# Nanobody variants against a DUF3060 domain-containing protein

The target is a DUF3060 domain-containing protein from Streptomyces tanashiensis.

Target sequence: MAVDASRLTHTCAAADSVKVTAESAKVTLLGACASVVVEGLNNRLWVTATKVLEFTLFSEDNVAFCRSFPDDVTVMGLRNLPIACRER

Starting nanobody: EVQVVESGGGLVQPGGSLRLSCAASGFSLDSITRNIGWYRQAPGNQHERVAIIAGDGSIGYPDSVKGRFTISRDNAKNTGYLQMNSLKSEDTAVYYCATWETGKYRRSIDYWGQGTQVTVSS

Here is the predicted structure of the unmutated complex.
């Protein structure tokens, strides 16, 4: 994934797995993804729908906003924040 | 209270080796969700992650240290370690140990030591 990219938009097909390795990017994911894996640094993500959302061990300082609730969210890396990714 | 304290820093020649220790208190390292990381900061720079070992044994390194540094943990001694080999002048920094938990649906809480100086110079 590009470093220095400021804004990225991707429309998922139902089977798409997306890996975000960018640094300081704003990423919009439209449609429903099978998985979203965040490995990069200081990214801001707007995720319409995904079954799995994972912040890997090396991911740091990322924020993800969920429009709908994933089936599973795992936060391994330091200072990653899922917002509205969980019912209640 | 959760606390980590670093030791083992010092002055070393290029090509040399050092072993840093991260002594934990107030919590047990024997947990599948308890992560330990080593970070470094040179003057004028932001901190840089150097090595991470997860509670489940997963380990990661950035390319800048891969093959030269090895992270480990001894849960019986409640201590994490960073073995640094083939040291270069650009490795000069204050090295910090940090700890946090892997979580579901939530941000982790992180705890940091005060740092230990590593200086690589002829």
């Amino acid at each position: 994934m590009a470093v220095d990219a400021s804004r990225l938009t991707h429309t998922c097909a139902a089977a798409d797995s997306v890996k975000v390795t960018a640094e300081s990017a704003k990423v919009t994911l439209l449609g429903a993804c099978a998985s979203v894996v965040v490995e990069g640094l200081n990214n801001r993500l707007w995720v319409t729908a995904t079954k799995v959302l994972e912040f890997t061990l090396f991911s740091e300082d990322n924020v993800a906003f969920c429009r709908s609730f994933p089936d599973d969210v795992t936060v391994m890396g330091l200072r990653n924040l899922p917002i509205a990714c969980r019912e209640r | 209270e959760v606390q980590v304290v670093e030791s083992g820093g010092g002055l070393v020649q290029p090509g040399g080796s050092l072993r840093l220790s991260c002594a934990a208190s107030g919590f047990s390292l024997d947990s599948i969700t308890r992560n330990i990381g080593w970070y470094r900061q040179a003057p004028g720079n932001q901190h840089e992650r150097v090595a991470i070992i997860a509670g489940d044994g997963s380990i990661g390194y950035p390319d800048s240290v891969k093959g030269r540094f090895t992270i480990s943990r001894d849960n019986a001694k409640n201590t994490g370690y960073l073995q640094m080999n083939s040291l270069k002048s650009e490795d000069t920094a204050v090295y910090y140990c940090a700890t946090w938990e892997t979580g579901k649906y939530r941000r982790s809480i992180d705890y940091w030591g005060q740092g230990t100086q590593v200086t690589v110079s002829s």

All structures and binding effects here are computed rather than measured, so they could be mistaken.

## CDR3 along the target's 71–79 stretch

The W100->V mutation is predicted to severely compromise affinity for the target. In the starting design, our first running best, W100 of CDR3 lies against target L78 and hydrogen bonds to the backbone of target M76. Valine has neither the indole's reach nor its NH donor, which probably explains why this mutant has no reliable binding mode.

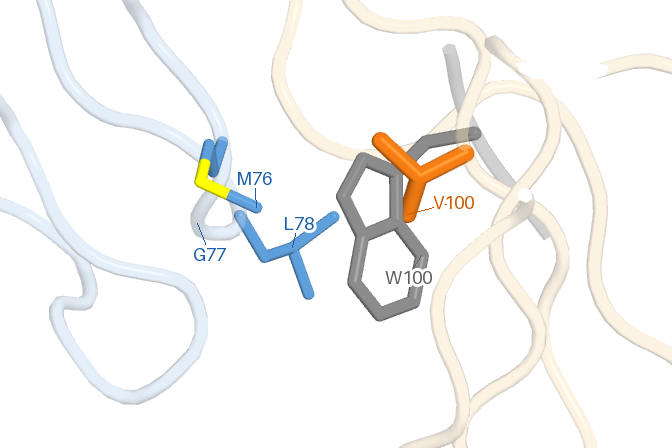
W100->V overlaid on the earlier pose near target M76, G77 and L78, with the old side chain gray, the new one orange and target residues blue. In every panel, a dashed line is a polar contact in that particular model; some don't hold up in repeat predictions, and the text doesn't count them.

For R107->N, the predicted effect is strongly unfavorable for binding. Binder R107 rests against target R79, and the mutant cannot be placed with confidence. Two arginines can stack despite their like charges, and asparagine may be too short to offer a similar surface.

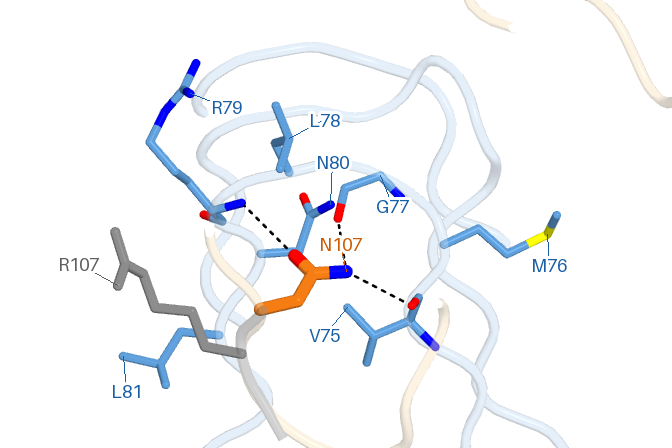
R107->N beside the target stretch from V75 to L81.

With T102->L, predicted binding stays about where it was. Binder T102 touches target M76, while leucine reaches both M76 and T74. The extra contact brings no clear benefit, so threonine stays.

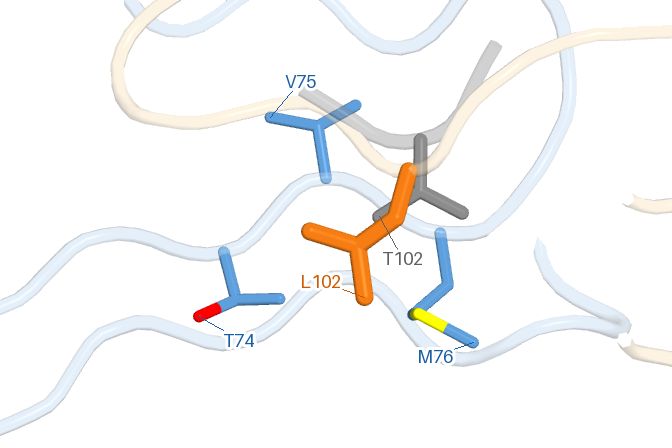
T102->L with target T74, V75 and M76.

Next come Y105->T and R107->G together; relative to the running best, modelled binding deteriorates sharply. Binder Y105 contacts target D72, V73 and R86, hydrogen bonds to the D71 backbone, and pairs its own backbone with that of V73. The mutant gives up both this aromatic ring and the arginine facing target R79, and it finds no convincing pose. The damage cannot be divided between the two mutations.

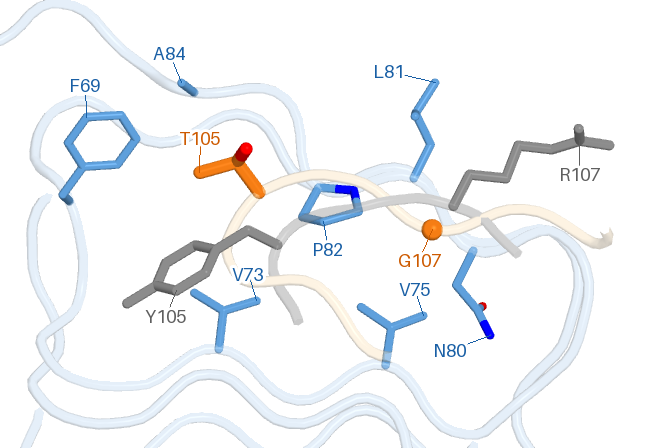
Y105->T and R107->G near target F69, V73, V75 and P82.

W100->D leaves predicted affinity greatly diminished versus the running best, with no dependable placement. Aspartate would put a charge beside the hydrophobic target L78, and it cannot donate the hydrogen bond to the M76 backbone. Together with the valine mutant, this suggests that the site needs tryptophan's bulk, its donor, or both.

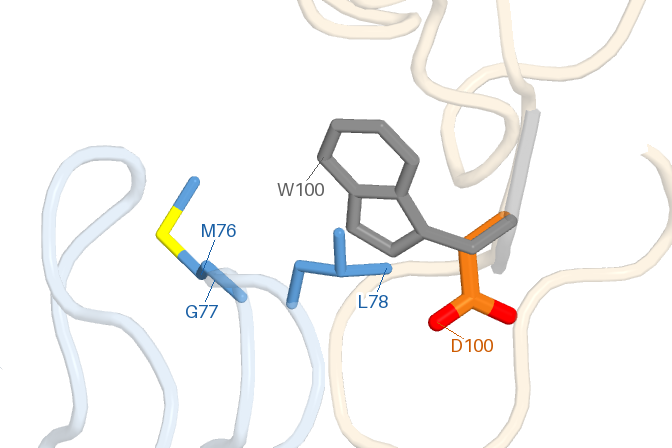
W100->D overlaid on the earlier pose near target M76, G77 and L78.

Judged against the running best, the mutant with K104->Y and Y105->E has a looser predicted hold on the target. Binder K104 forms a salt bridge with target D72 and a hydrogen bond with T74. The mutant's pose is uncertain, but charge is a plausible cause: the pair removes a positive partner for D72 and replaces the neighboring ring with a negative group.

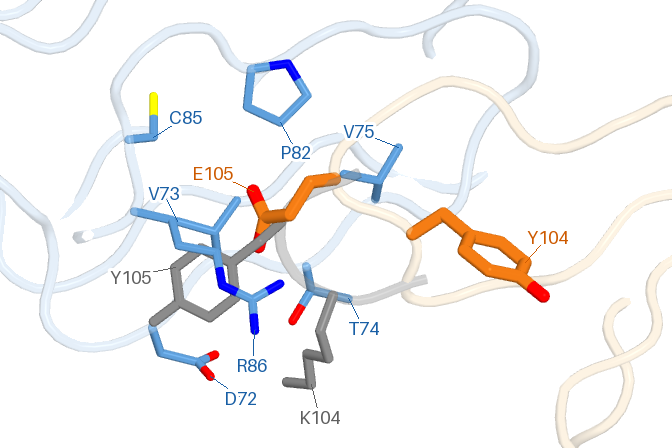
K104->Y and Y105->E overlaid on the earlier pose near target D72, V73, T74 and R86.

## CDR2 beside target F58

The G60->D mutation is expected to compromise affinity heavily. Binder G60 only grazes target F58, and with aspartate there, no well-defined complex emerges. So light a contact explains little, though a charged side chain may crowd the ring, or the backbone may need glycine's flexibility.

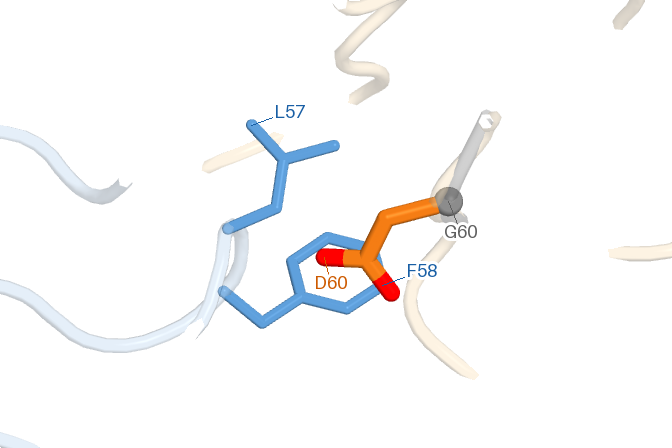
G60->D overlaid on the earlier pose near target L57 and F58.

## CDR3 at target V75 and M76

For T102->A, the computed effect is highly unfavorable for binding. Binder T102 leans on target M76, whereas the alanine mutant has no trustworthy pose. Since leucine is tolerated in this same background, the position seems to need more bulk than a methyl group, though not necessarily a hydroxyl.

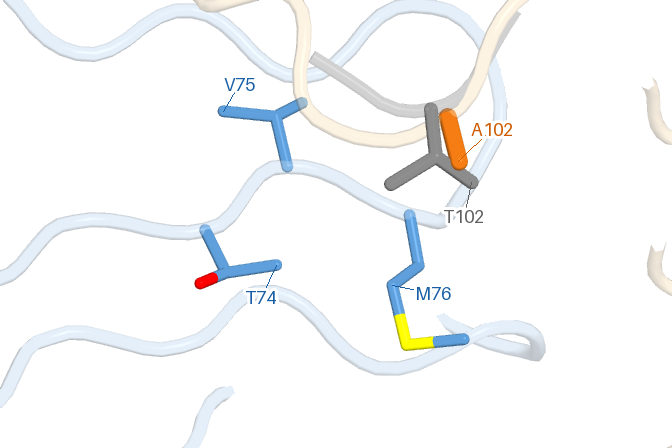
T102->A overlaid on the earlier pose near target T74, V75 and M76.

With G103->S, predicted binding goes up substantially. Both glycine and serine make a backbone-to-backbone hydrogen bond with V75, which lies in a target strand. The new contacts appear elsewhere: framework R49 gains packing and a salt bridge with target E60, and binder K104 settles against target T74. Serine is less flexible than glycine, so it may steady CDR3 in a shape suited to strand pairing. This mutant becomes the running best.

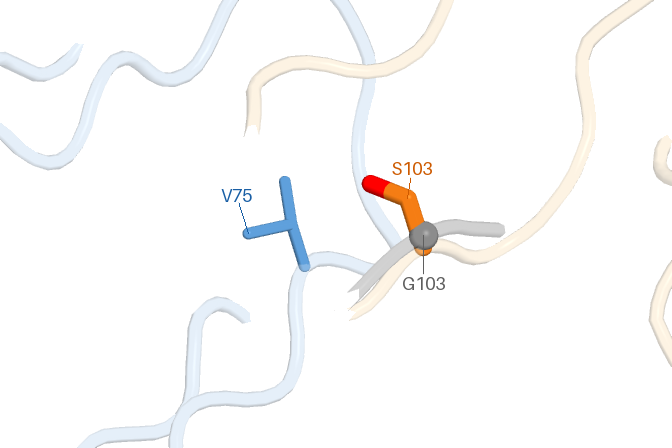
G103->S opposite target V75.

Next is S103->V; relative to the running best, modelled binding improves. The backbone bond to target V75 persists, and binder Y105 now also touches target E87, although binder S108 loses a hydrogen bond to the V75 backbone. Valine adds no contact of its own. Beta-branched residues favor extended backbones, so strand propensity could explain the rise from glycine to serine to valine. V103 is carried forward.

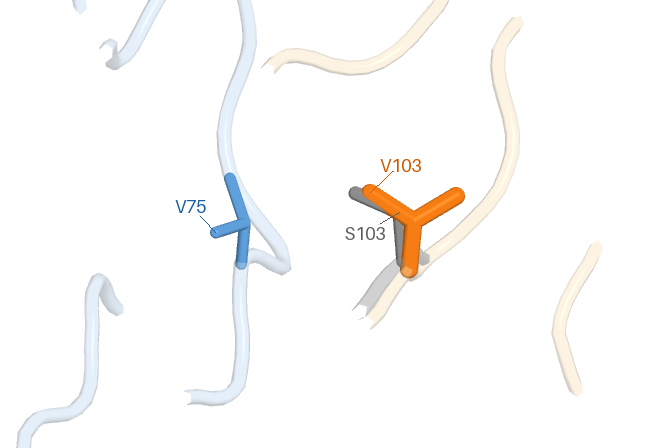
S103->V opposite target V75.

## Around target L57, F58 and the 76–79 loop

The pair A54->G and S58->E leaves predicted affinity improved over the running best. In CDR2, A54 sits against target L57, which glycine only brushes. Binder position 58 moves the other way, from a glancing touch on L57 to packing against both target L57 and F58. Binder W100 also picks up target G77. The longer glutamate may cover this hydrophobic patch with its methylene groups, but neither mutation is tested alone. Both join the running best.

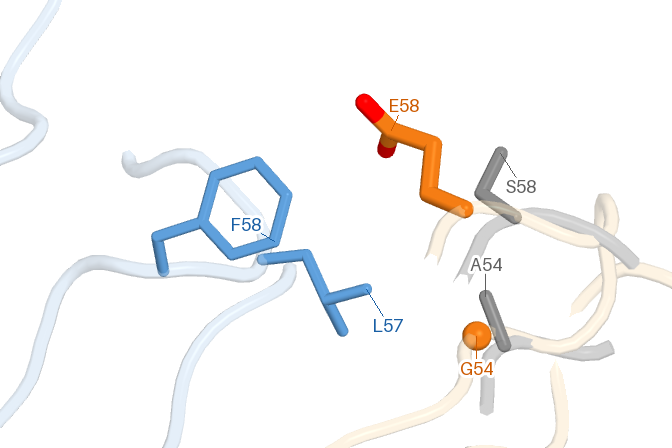
A54->G and S58->E with target L57 and F58.

The T102->L mutation, repeated on this newer background, is predicted to compromise affinity severely. Threonine still contacts target M76, but the leucine mutant now lacks a credible pose, although the same swap is neutral in the starting design. The contacts do not explain the difference. Perhaps the neighboring V103 or the altered CDR2 leaves less room to adjust. A substitution tolerated in one background needs checking again in another.

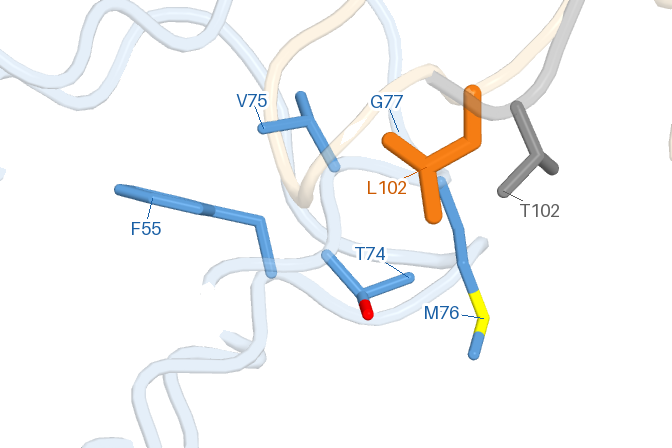
T102->L overlaid on the earlier pose near target F55, T74 and M76.

For S28->T with D110->E, the predicted effect is roughly neutral for binding. Position 28 in CDR1 makes no lasting target contact with either residue. In CDR3, E110 keeps the aspartate's contact with target L78 and adds packing and a salt bridge with R79, while binder Y105 loses target E87. These changes may offset each other, and an exposed salt bridge often adds little. Neither mutation is kept.

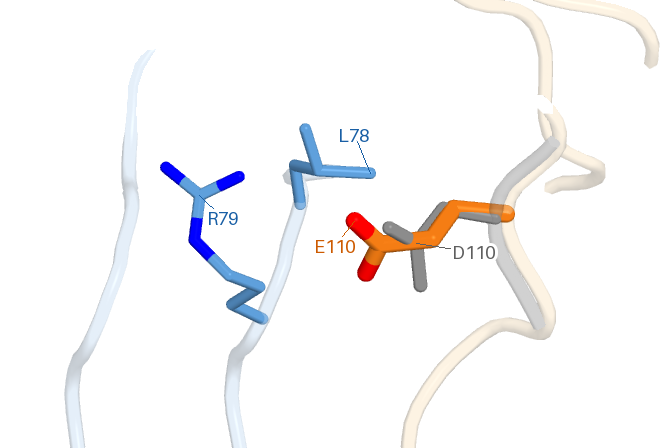
D110->E with target L78 and R79.

With E58->I, expected binding stays put. Isoleucine lies against target L57 and F58 just as glutamate does, which suggests that this binder position supplies packing surface and that its charge matters little. The running best keeps E58.

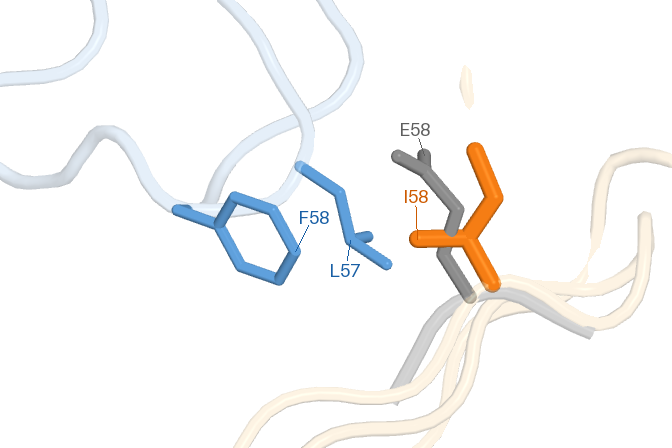
E58->I with target L57 and F58.

## CDR1 and neighboring CDR2

Now take N35->K with G54->V; relative to the running best, computed binding deteriorates steeply. Binder N35 touches target L57 and hydrogen bonds to the M76 backbone, while binder G54 just skims L57. The mutant cannot be positioned reliably. Both replacements add bulk near the same leucine, so crowding is a reasonable guess, as is loss of the asparagine's hydrogen bond. Either mutation could be responsible.

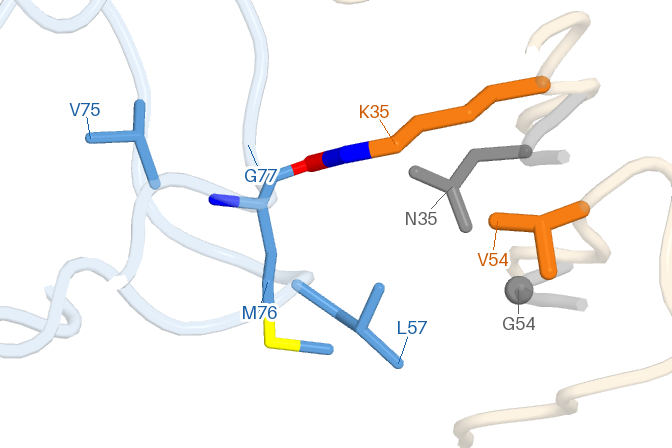
N35->K and G54->V with target L57, V75, M76 and G77.

Judged against the running best, the T33->Y mutant's predicted hold is neither appreciably firmer nor looser. Neither threonine nor tyrosine engages the target consistently from this CDR1 position, so the ring apparently has nothing to add. T33 stays.

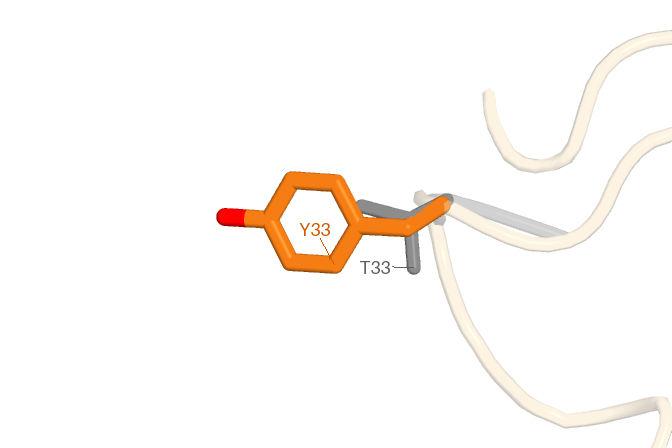
T33->Y, with no target residue close enough to be drawn.

## The interface as a whole

The best design overall carries A54->G, S58->E and G103->V. It has a confidently modelled interface and is predicted to bind far better than the start.

Its sequence: EVQVVESGGGLVQPGGSLRLSCAASGFSLDSITRNIGWYRQAPGNQHERVAIIGGDGEIGYPDSVKGRFTISRDNAKNTGYLQMNSLKSEDTAVYYCATWETVKYRRSIDYWGQGTQVTVSS

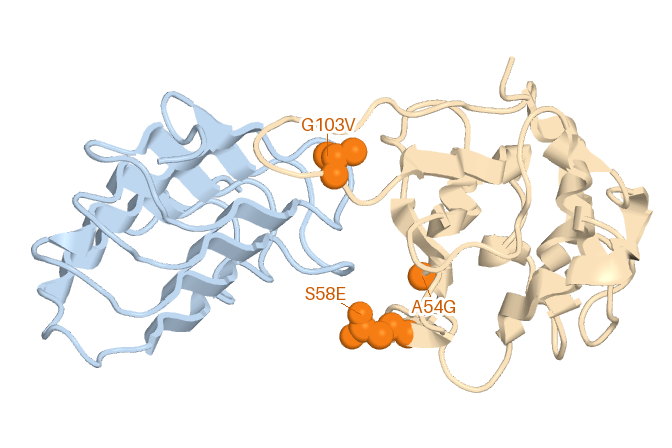
The final complex, with the target pale blue, the binder pale orange and the side chains that differ from the start as orange spheres.

The predictions favor a CDR3 that pairs its backbone with target V73 and V75, with valine the best residue tried at binder position 103. Next to it, they favor a positive K104 facing target D72 and an aromatic Y105, though these are only changed in double mutants. The target's 76–79 loop is best served by the binder's large W100, a medium-sized T102 and a long R107.

On the target's L57 and F58 patch, the preferred arrangement retains binder N35, has glycine at 54 and 60, and offers a side chain at 58 large enough to pack, either glutamate or isoleucine. Binder I52 also covers this patch, framework Y39 and R49 engage target E60, and framework W112 meets target L78, but none of these is varied.

The predictions argue against shrinking binder positions 100, 102 or 107, placing aspartate at 60, enlarging 35 and 54 together, or using leucine at 102 in the final background. They show little to gain from an extra salt bridge at 110 or from the substitutions tried at 28 and 33.